Side-chain substitutions in a minibinder against a VapC family toxin

The target was a type II toxin-antitoxin system VapC family toxin from Ornithinimicrobium.

Target sequence: MSTVFVDTSVLLLAQGGPHPLREGCRLFLSRCQAQSVEIHVSVAALQEFTSHRLRARPRRQVLHEAALLRRGLVLHPFDEQVLDAMLTLLEGSDLGGRDAVHAATATVAGFDHLVTTDRDFTGVPGLTSVDPAEWLLD

Starting binder sequence: DEYLAILFFEARGLMLPLPGYDELADLFDEAEDNPGDPAATDRLERRMEEAFDEADRSTAGDPDVRAMFRRNRRQFRRLIRELRRLQR

Here is the predicted structure of the unmutated complex.
């Protein structure tokens, strides 16, 4: 079973400018690709990615990036089930709204791990955050 | 033209996850906008080959990733050959 659930931070750091965490994100994504690990994300993650990249890069390039990512990722919808889960997480934690969307989507999709560069996911019931640099592939 | 657009779309996927992505994307735009210009093709080829060299060095400890980059490199070289064929 070779699947991972990833938040927006991993995608943005791998594609962005210089950053201390960039290489770990790039290597993680490279390993997933080389070993045919399915990468799962929320639809919101791709929306956040596209919106962020548009501020820095030409629109045509960003649309090409989005098309490539959509083809290579498994997208999970933001529906009422995810919204309900998100609101429950917000009631019981200090998560920001964007982080709550990713955690809720992962939980609804049946994942118990979230690959993220943000370690503030601690305390989300049933979900363990994992640093992309430390992810062990089967 | 549709054939060439498909080739460029597929080849752009190969620069993920290469180092220097933004620079590579700019060079892909130049080559795709100027498919009859050998200089644009040469600039893209030179920089992509440098990126593949860097990837090969940085993944020596990860054989599956290294093999993937080597396959991607061969696929990229097919784009370059096709561009040069159309420029003759």
């Amino acid at each position: 079973m070779s699947t991972v659930f990833v938040d927006t931070s991993v995608l943005l750091l791998a594609q962005g400018g210089p950053h201390p965490l960039r290489e770990g994100c790039r290597l993680f994504l490279s390993r997933c690709q080389a070993q045919s690990v399915e990468i799962h994300v929320s639809v919101a993650a791709l929306q956040e990615f596209t919106s962020h990249r548009l501020r820095a890069r030409p629109r045509r390039q960003v649309l090409h990036e989005a098309a490539l990512l959509r083809r290579g990722l498994v997208l999970h919808p933001f529906d009422e089930q995810v919204l309900d889960a998100m609101l429950t997480l917000l009631e019981g934690s200090d998560l920001g709204g964007r982080d709550a969307v990713h955690a809720a989507t992962a939980t609804v999709a049946g994942f118990d791990h979230l690959v993220t560069t943000d370690r503030d996911f601690t305390g989300v019931p049933g979900l363990t955050s994992v640093d992309p640099a430390e992810w062990l592939l089967d | 033209d549709e054939y060439l657009a498909i080739l460029f779309f597929e080849a752009r996927g190969l620069m993920l996850p290469l180092p220097g992505y933004d620079e590579l994307a700019d060079l892909f735009d130049e080559a795709e906008d100027n498919p009859g210009d050998p200089a644009a093709t040469d600039r893209l080829e030179r920089r992509m080959e440098e990126a593949f060299d860097e990837a090969d060095r940085s993944t020596a400890g990860d054989p599956d990733v290294r093999a993937m980059f080597r396959r991607n490199r061969r696929q990229f070289r097919r784009l370059i050959r096709e561009l040069r064929r159309l420029q003759r």

All structures and binding effects described here were predicted by computer, and none was measured.

The first variant combined p.Arg12Lys and p.Asp64Glu, and once both were in, the binder was predicted to hold the target far more loosely. In the starting design, which served as the baseline, Arg12 in the binder's first helix had rested against target His64, while Asp64 in its fourth helix had only grazed target Ala34 and Gln35. Both substitutions preserved charge, yet the variant could not be placed reliably on the target. Lysine lacks arginine's flat guanidinium group, which can lie against a histidine ring, but either change could have been responsible.

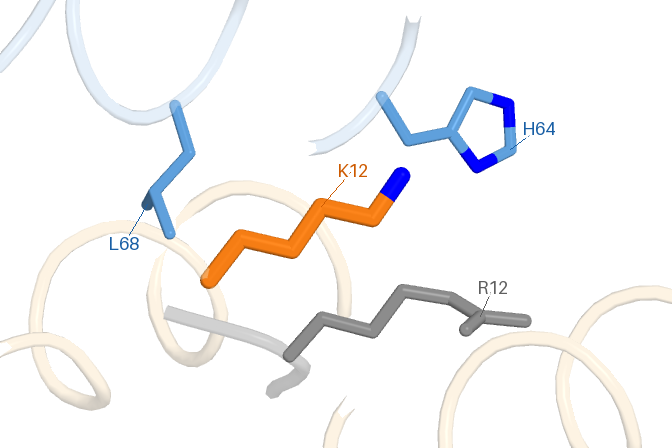
The p.Arg12Lys site is shown with target His64 and Leu68, with the old side chain in gray, the new one in orange and target residues in blue. Dashes in these pictures mark polar contacts in a single prediction; only those that persist from model to model count as bonds in the text.

A variant carrying p.Glu10Leu and p.Asp22Glu was expected to bind far less avidly than the baseline. Binder Glu10, in the first helix, had formed a salt bridge with target Arg71. Binder Asp22, in the second, had paired with target Arg53 and Arg57 and made a backbone hydrogen bond with the latter. No dependable complex emerged. Leucine removed one charge, and the longer glutamate may have pushed the other out of position.

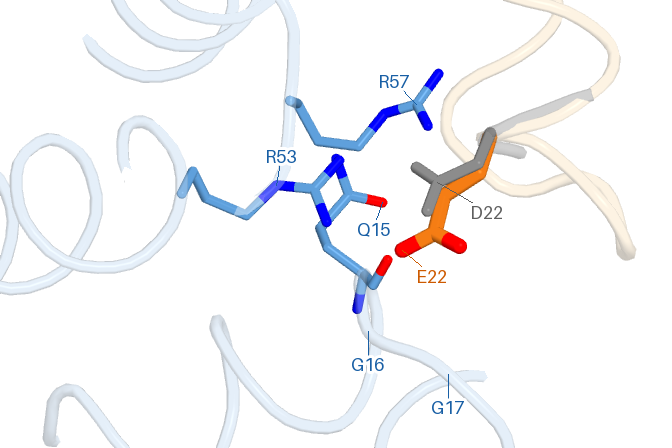
The p.Asp22Glu substitution is overlaid on the baseline pose near target Gln15, Arg53 and Arg57.

In the predictions, p.Glu10Gln with p.Asp22Asn appeared to compromise binding severely. These amides kept roughly the shapes of the original acids but lacked the charge that had attracted target Arg71, Arg53 and Arg57. The binder again had no well-defined position, suggesting that shape alone was insufficient at one or both sites.

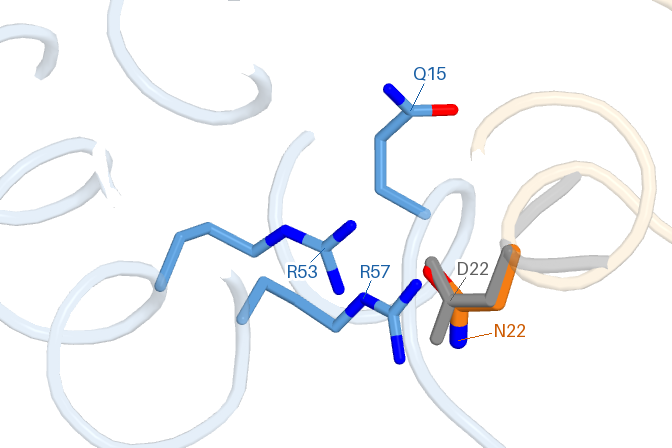
The p.Asp22Asn substitution is overlaid on the baseline pose near target Gln15, Arg53 and Arg57.

When p.Asp22Ser and p.Val65Ala were put into the binder, predicted affinity fell steeply. Serine could not replace the salt bridges of Asp22, and alanine trimmed a fourth-helix side chain that had nestled against target Ser30 and Arg31. The binding geometry became uncertain. Every replacement of Asp22 had fared badly, although each came with a second substitution that could have done the damage.

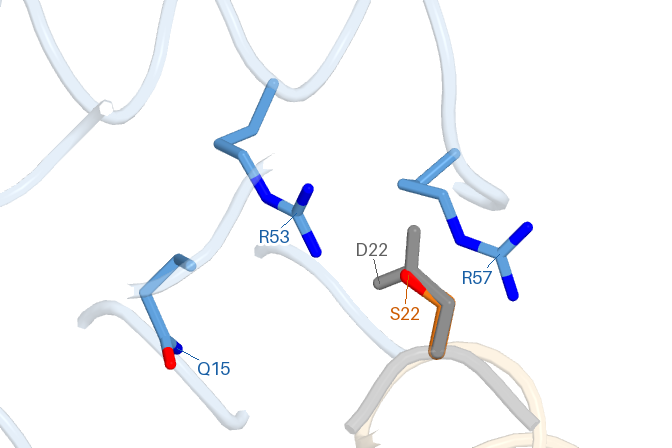
The p.Asp22Ser substitution is overlaid on the baseline pose near target Gln15, Arg53 and Arg57.

The complex with the p.Pro17Leu and p.Asp62Glu variant was modelled as tighter than the baseline complex. Both positions lay in binder loops. Pro17 had made a backbone hydrogen bond to target Arg26, whereas Leu17 lay against target Leu29, Ser30 and Gln33. Glu62 retained the salt bridge to target Arg31 and also reached target Leu27. The longer side chains plausibly covered more of this target helix, though their contributions could not be separated. This variant became the baseline.

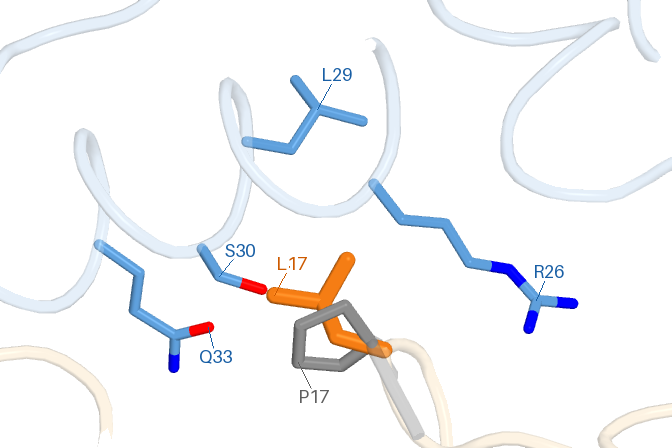
The p.Pro17Leu site is shown with target Arg26, Leu29, Ser30 and Gln33.

With p.Phe9Tyr in place, the binder was predicted to roughly match the baseline. Phe9, in the first helix, had packed against target Ala67 and Leu68, and tyrosine instead hydrogen-bonded to target Arg71. Binder Leu16 gained contact with target Gln15, while the Glu10 salt bridge and the packing of binder Asp29 against target Arg60 disappeared. Gains and losses seemed to cancel, and Phe9 stayed.

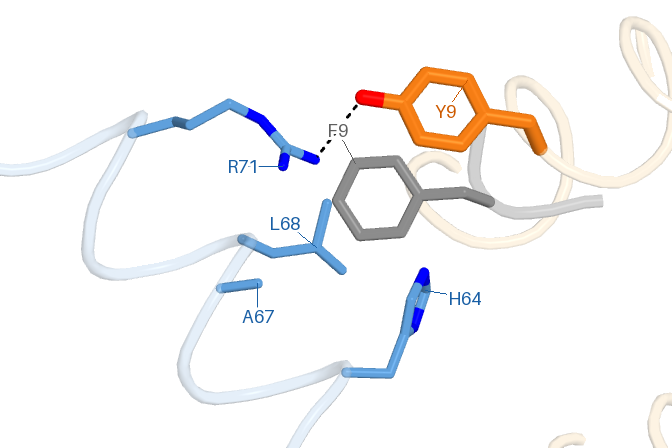
The p.Phe9Tyr site is shown with target His64, Ala67, Leu68 and Arg71.

Once p.Glu10Leu and p.Leu17Pro were introduced, the binder was expected to grip the target much more loosely, and no reliable arrangement was found. The pair removed the charge facing target Arg71 and the leucine that had covered target Leu29, Ser30 and Gln33. Proline had been workable in the starting design, which cast suspicion on Leu10. However, the preceding variant had lost the Glu10 salt bridge harmlessly, so that contact alone was an unconvincing explanation.

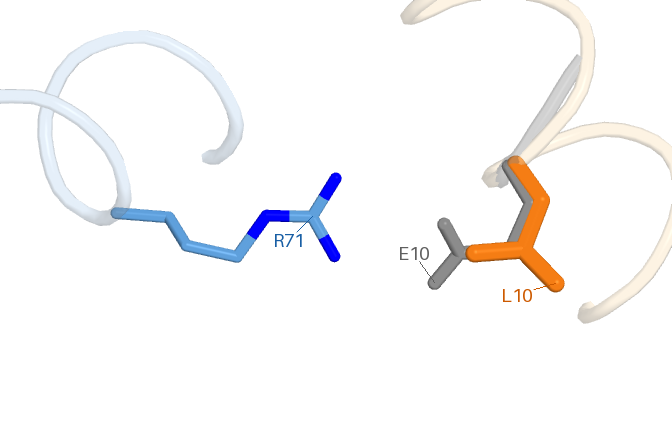
The p.Glu10Leu substitution is overlaid on the baseline pose near target Arg71.

The variant with p.Tyr21Phe and p.Ala25Phe, both in the second helix, was predicted to bind less avidly than the baseline. Without its hydroxyl, residue 21 lost a hydrogen bond to target Glu65, though it still touched that residue and now met target Gln15. Phe25 extended alanine's contact with target Gln61 to His64 and Glu65. Binder Asp26 and Asp29 lost their hydrogen bonds to Gln61, while binder Asp22 gained one and binder Glu32 paired with target Arg60. The added bulk may have disturbed a polar network, so that more packing did not mean a better fit.

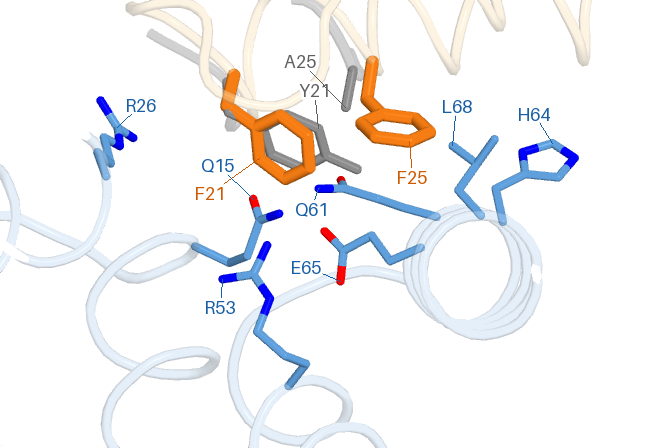
The p.Tyr21Phe and p.Ala25Phe sites are shown with target residues including Gln15, Gln61, His64 and Glu65.

Computationally, p.Arg12Asn together with p.Val65Thr appeared to undermine binding badly, leaving the binder without a convincing placement. Asparagine was much shorter than the arginine that had reached target His64. Threonine kept valine's branched shape but swapped a methyl for a hydroxyl beside target Ser30 and Arg31. Lost reach or added polarity could each have been at fault.

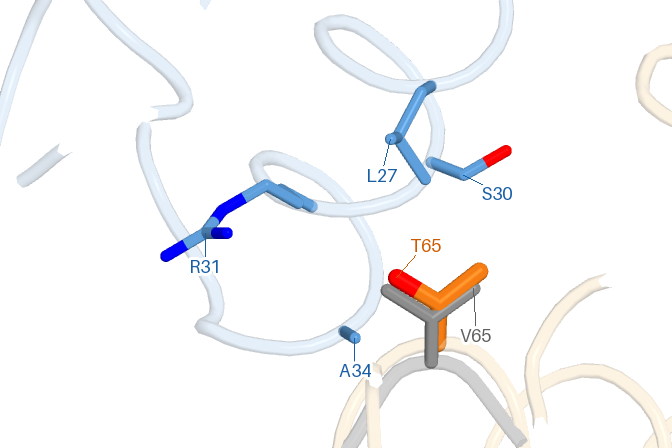
The p.Val65Thr substitution is overlaid on the baseline pose near target Leu27, Ser30, Arg31 and Ala34.

When p.Phe9Met and p.Asp64Ala went into the binder, predicted affinity rose. Met9 gave up the ring's packing against target Ala67 and Leu68 without finding a stable partner, and Ala64, like the aspartate, only brushed target Ala34 and Gln35. Elsewhere, binder Leu16 met target Gln15, binder Ala25 made a backbone hydrogen bond with target Gln61, and the Glu10 salt bridge was lost. The new side chains' contacts did not explain the gain, although alanine's preference for helices may have helped. Both substitutions were carried forward.

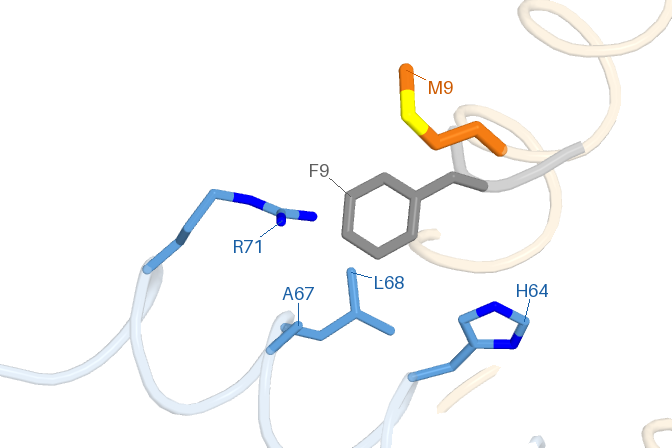
The p.Phe9Met site is shown with target His64, Ala67, Leu68 and Arg71.

The p.Phe8Glu variant was computed to form a tighter complex than the baseline. Neither side chain at this first-helix position made lasting contact with the target. However, the neighbouring Met9 now settled against target His64 and Leu68, while binder Ala25 lost its backbone hydrogen bond and binder Glu62 its packing against target Arg31. The benefit was presumably indirect, perhaps from a shift of the helix or from attraction to the arginine-rich target surface. Glu8 joined the baseline.

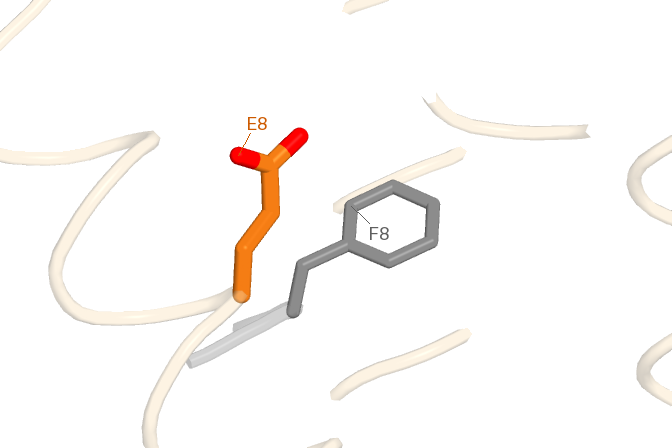
The p.Phe8Glu site is shown, with no target residue close enough to be drawn.

With p.Met9Arg and p.Ala25Ser in place, the binder was predicted to underperform the baseline. Arg9 abandoned target His64 and Leu68 and lay against target Arg71, bringing positive charges together. Ser25 stayed against target Gln61 and added a hydrogen bond to it. The contact of binder Leu16 with target Gln15 and the salt bridge of binder Glu32 with target Arg60 were lost. Repulsion at position 9 was a plausible cause, though a cost from serine could not be excluded.

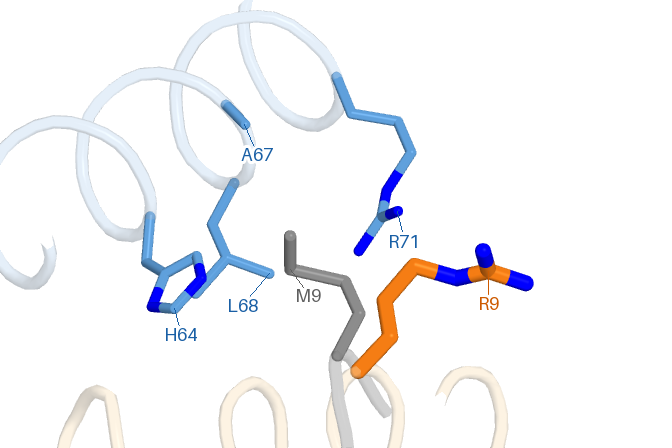
The p.Met9Arg site is shown with target His64, Ala67, Leu68 and Arg71.

After p.Met9Phe and p.Asp26Asn were introduced, the binder was expected to bind about as before. Phe9 packed against target Ala67, Leu68 and Arg71, in place of methionine's contacts with His64 and Leu68. In the second helix, Asn26 exchanged a salt bridge with target Arg57 for a hydrogen bond and kept the bond to target Gln61. Binder Leu17 slipped away from target Gln33. Unless opposing effects cancelled, position 26 did not need its charge. The baseline was unchanged.

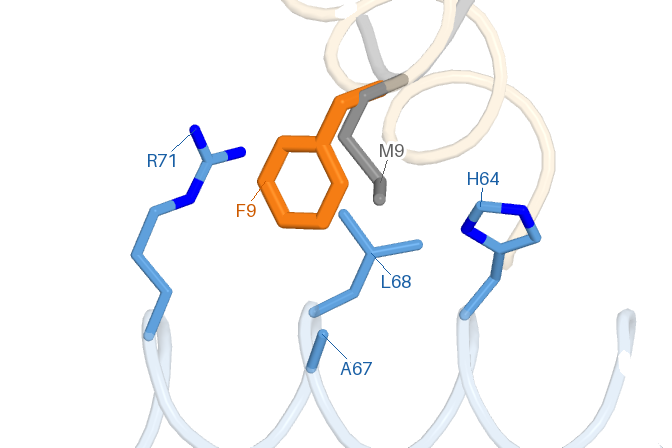
The p.Met9Phe site is shown with target His64, Ala67, Leu68 and Arg71.

The p.Leu17Glu variant was predicted to bind much less avidly than the baseline. Glutamate made a backbone hydrogen bond to target Arg26 and a hydrogen bond to target Ser30, but lost leucine's packing against Leu29, Ser30 and Gln33. Binder Met9 also came off target His64 and Leu68. This lone substitution suggested that the patch favored nonpolar cover, and that new hydrogen bonds did not repay the cost of putting a charge there.

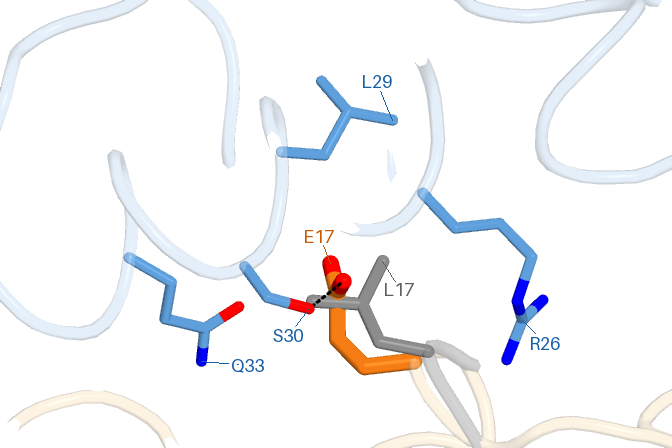
The p.Leu17Glu site is shown with target Arg26, Leu29, Ser30 and Gln33.

In the calculations, p.Val65Asn appeared to weaken binding drastically. Valine had fitted against target Ser30 and Arg31, and with asparagine no trustworthy complex was obtained. Here position 65 was changed alone. Together with the paired alanine and threonine variants, it suggested a need for a nonpolar side chain with enough bulk to fill the space.

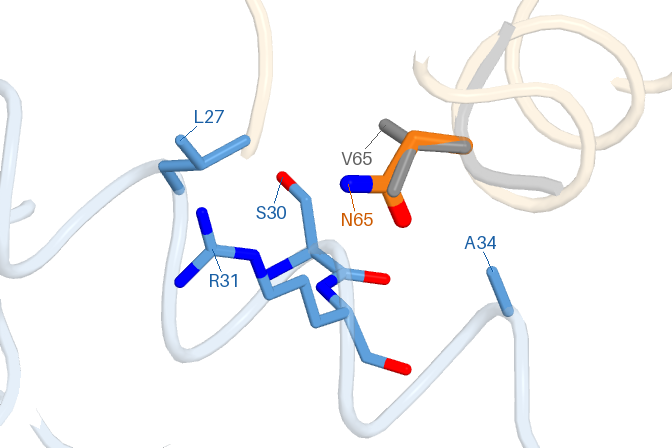
The p.Val65Asn substitution is overlaid on the baseline pose near target Leu27, Ser30, Arg31 and Ala34.

When p.Asp26Ser and p.Met68His were put into the binder, predicted affinity held roughly steady. Ser26 hydrogen-bonded to target Arg57 and Gln61, again without the salt bridge. In the fourth helix, His68 kept methionine's packing against target Gln33 and Ala34, lost Ser30 and added a hydrogen bond to Gln33. Binder Leu16 lost contact with target Gln15. Both sites seemed to accept polar alternatives, but neither substitution was retained.

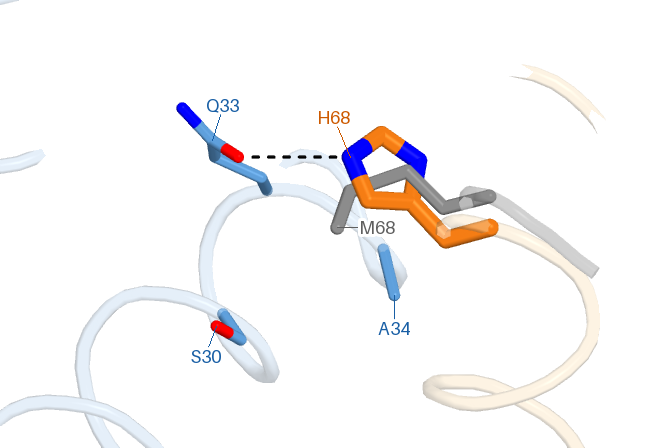
The p.Met68His site is shown with target Ser30, Gln33 and Ala34.

The best design overall was therefore the baseline carrying p.Phe8Glu, p.Phe9Met, p.Pro17Leu, p.Asp62Glu and p.Asp64Ala. It was predicted to bind far better than the starting design, with a confidently modelled interface.

Final binder sequence: DEYLAILEMEARGLMLLLPGYDELADLFDEAEDNPGDPAATDRLERRMEEAFDEADRSTAGEPAVRAMFRRNRRQFRRLIRELRRLQR

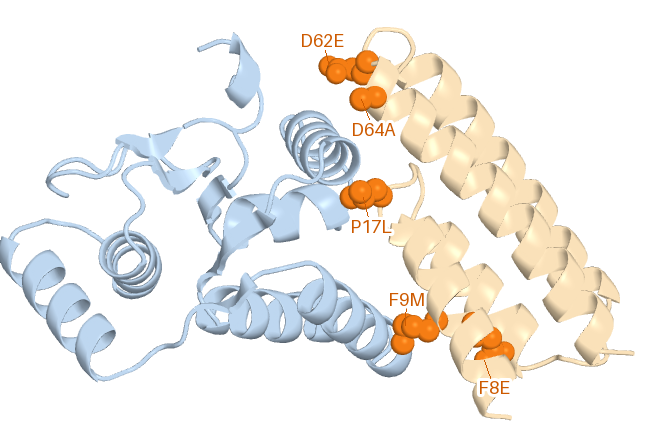
The whole final complex is shown with the target in pale blue, the binder in pale orange and the side chains that differ from the start as orange spheres.

Overall, the predictions favored nonpolar cover over the target helix bearing Leu29, Ser30, Arg31 and Gln33. Binder Leu17 and Val65 supplied it, supported by Met68 and Phe69, with Glu62 pairing with target Arg31. They also favored acids along the binder's second helix, where Asp22 faced target Arg53 and Arg57, and Asp29, Glu32 and Asp33 faced target Arg60. Position 26 seemed to need only a hydrogen-bonding side chain. The preferred designs kept binder Tyr21 against target Glu65, a small Ala25 against target Gln61, and Arg12 against target His64. Position 9 accepted methionine or an aromatic ring near target Leu68, and glutamate was preferable to phenylalanine at position 8.

The clearest things to avoid in the predictions were glutamate at binder position 17 and asparagine at position 65. Paired substitutions argued less firmly against positive charge beside target Arg71, bulk at binder position 25, and replacing binder Glu10, Arg12, Tyr21 or Asp22.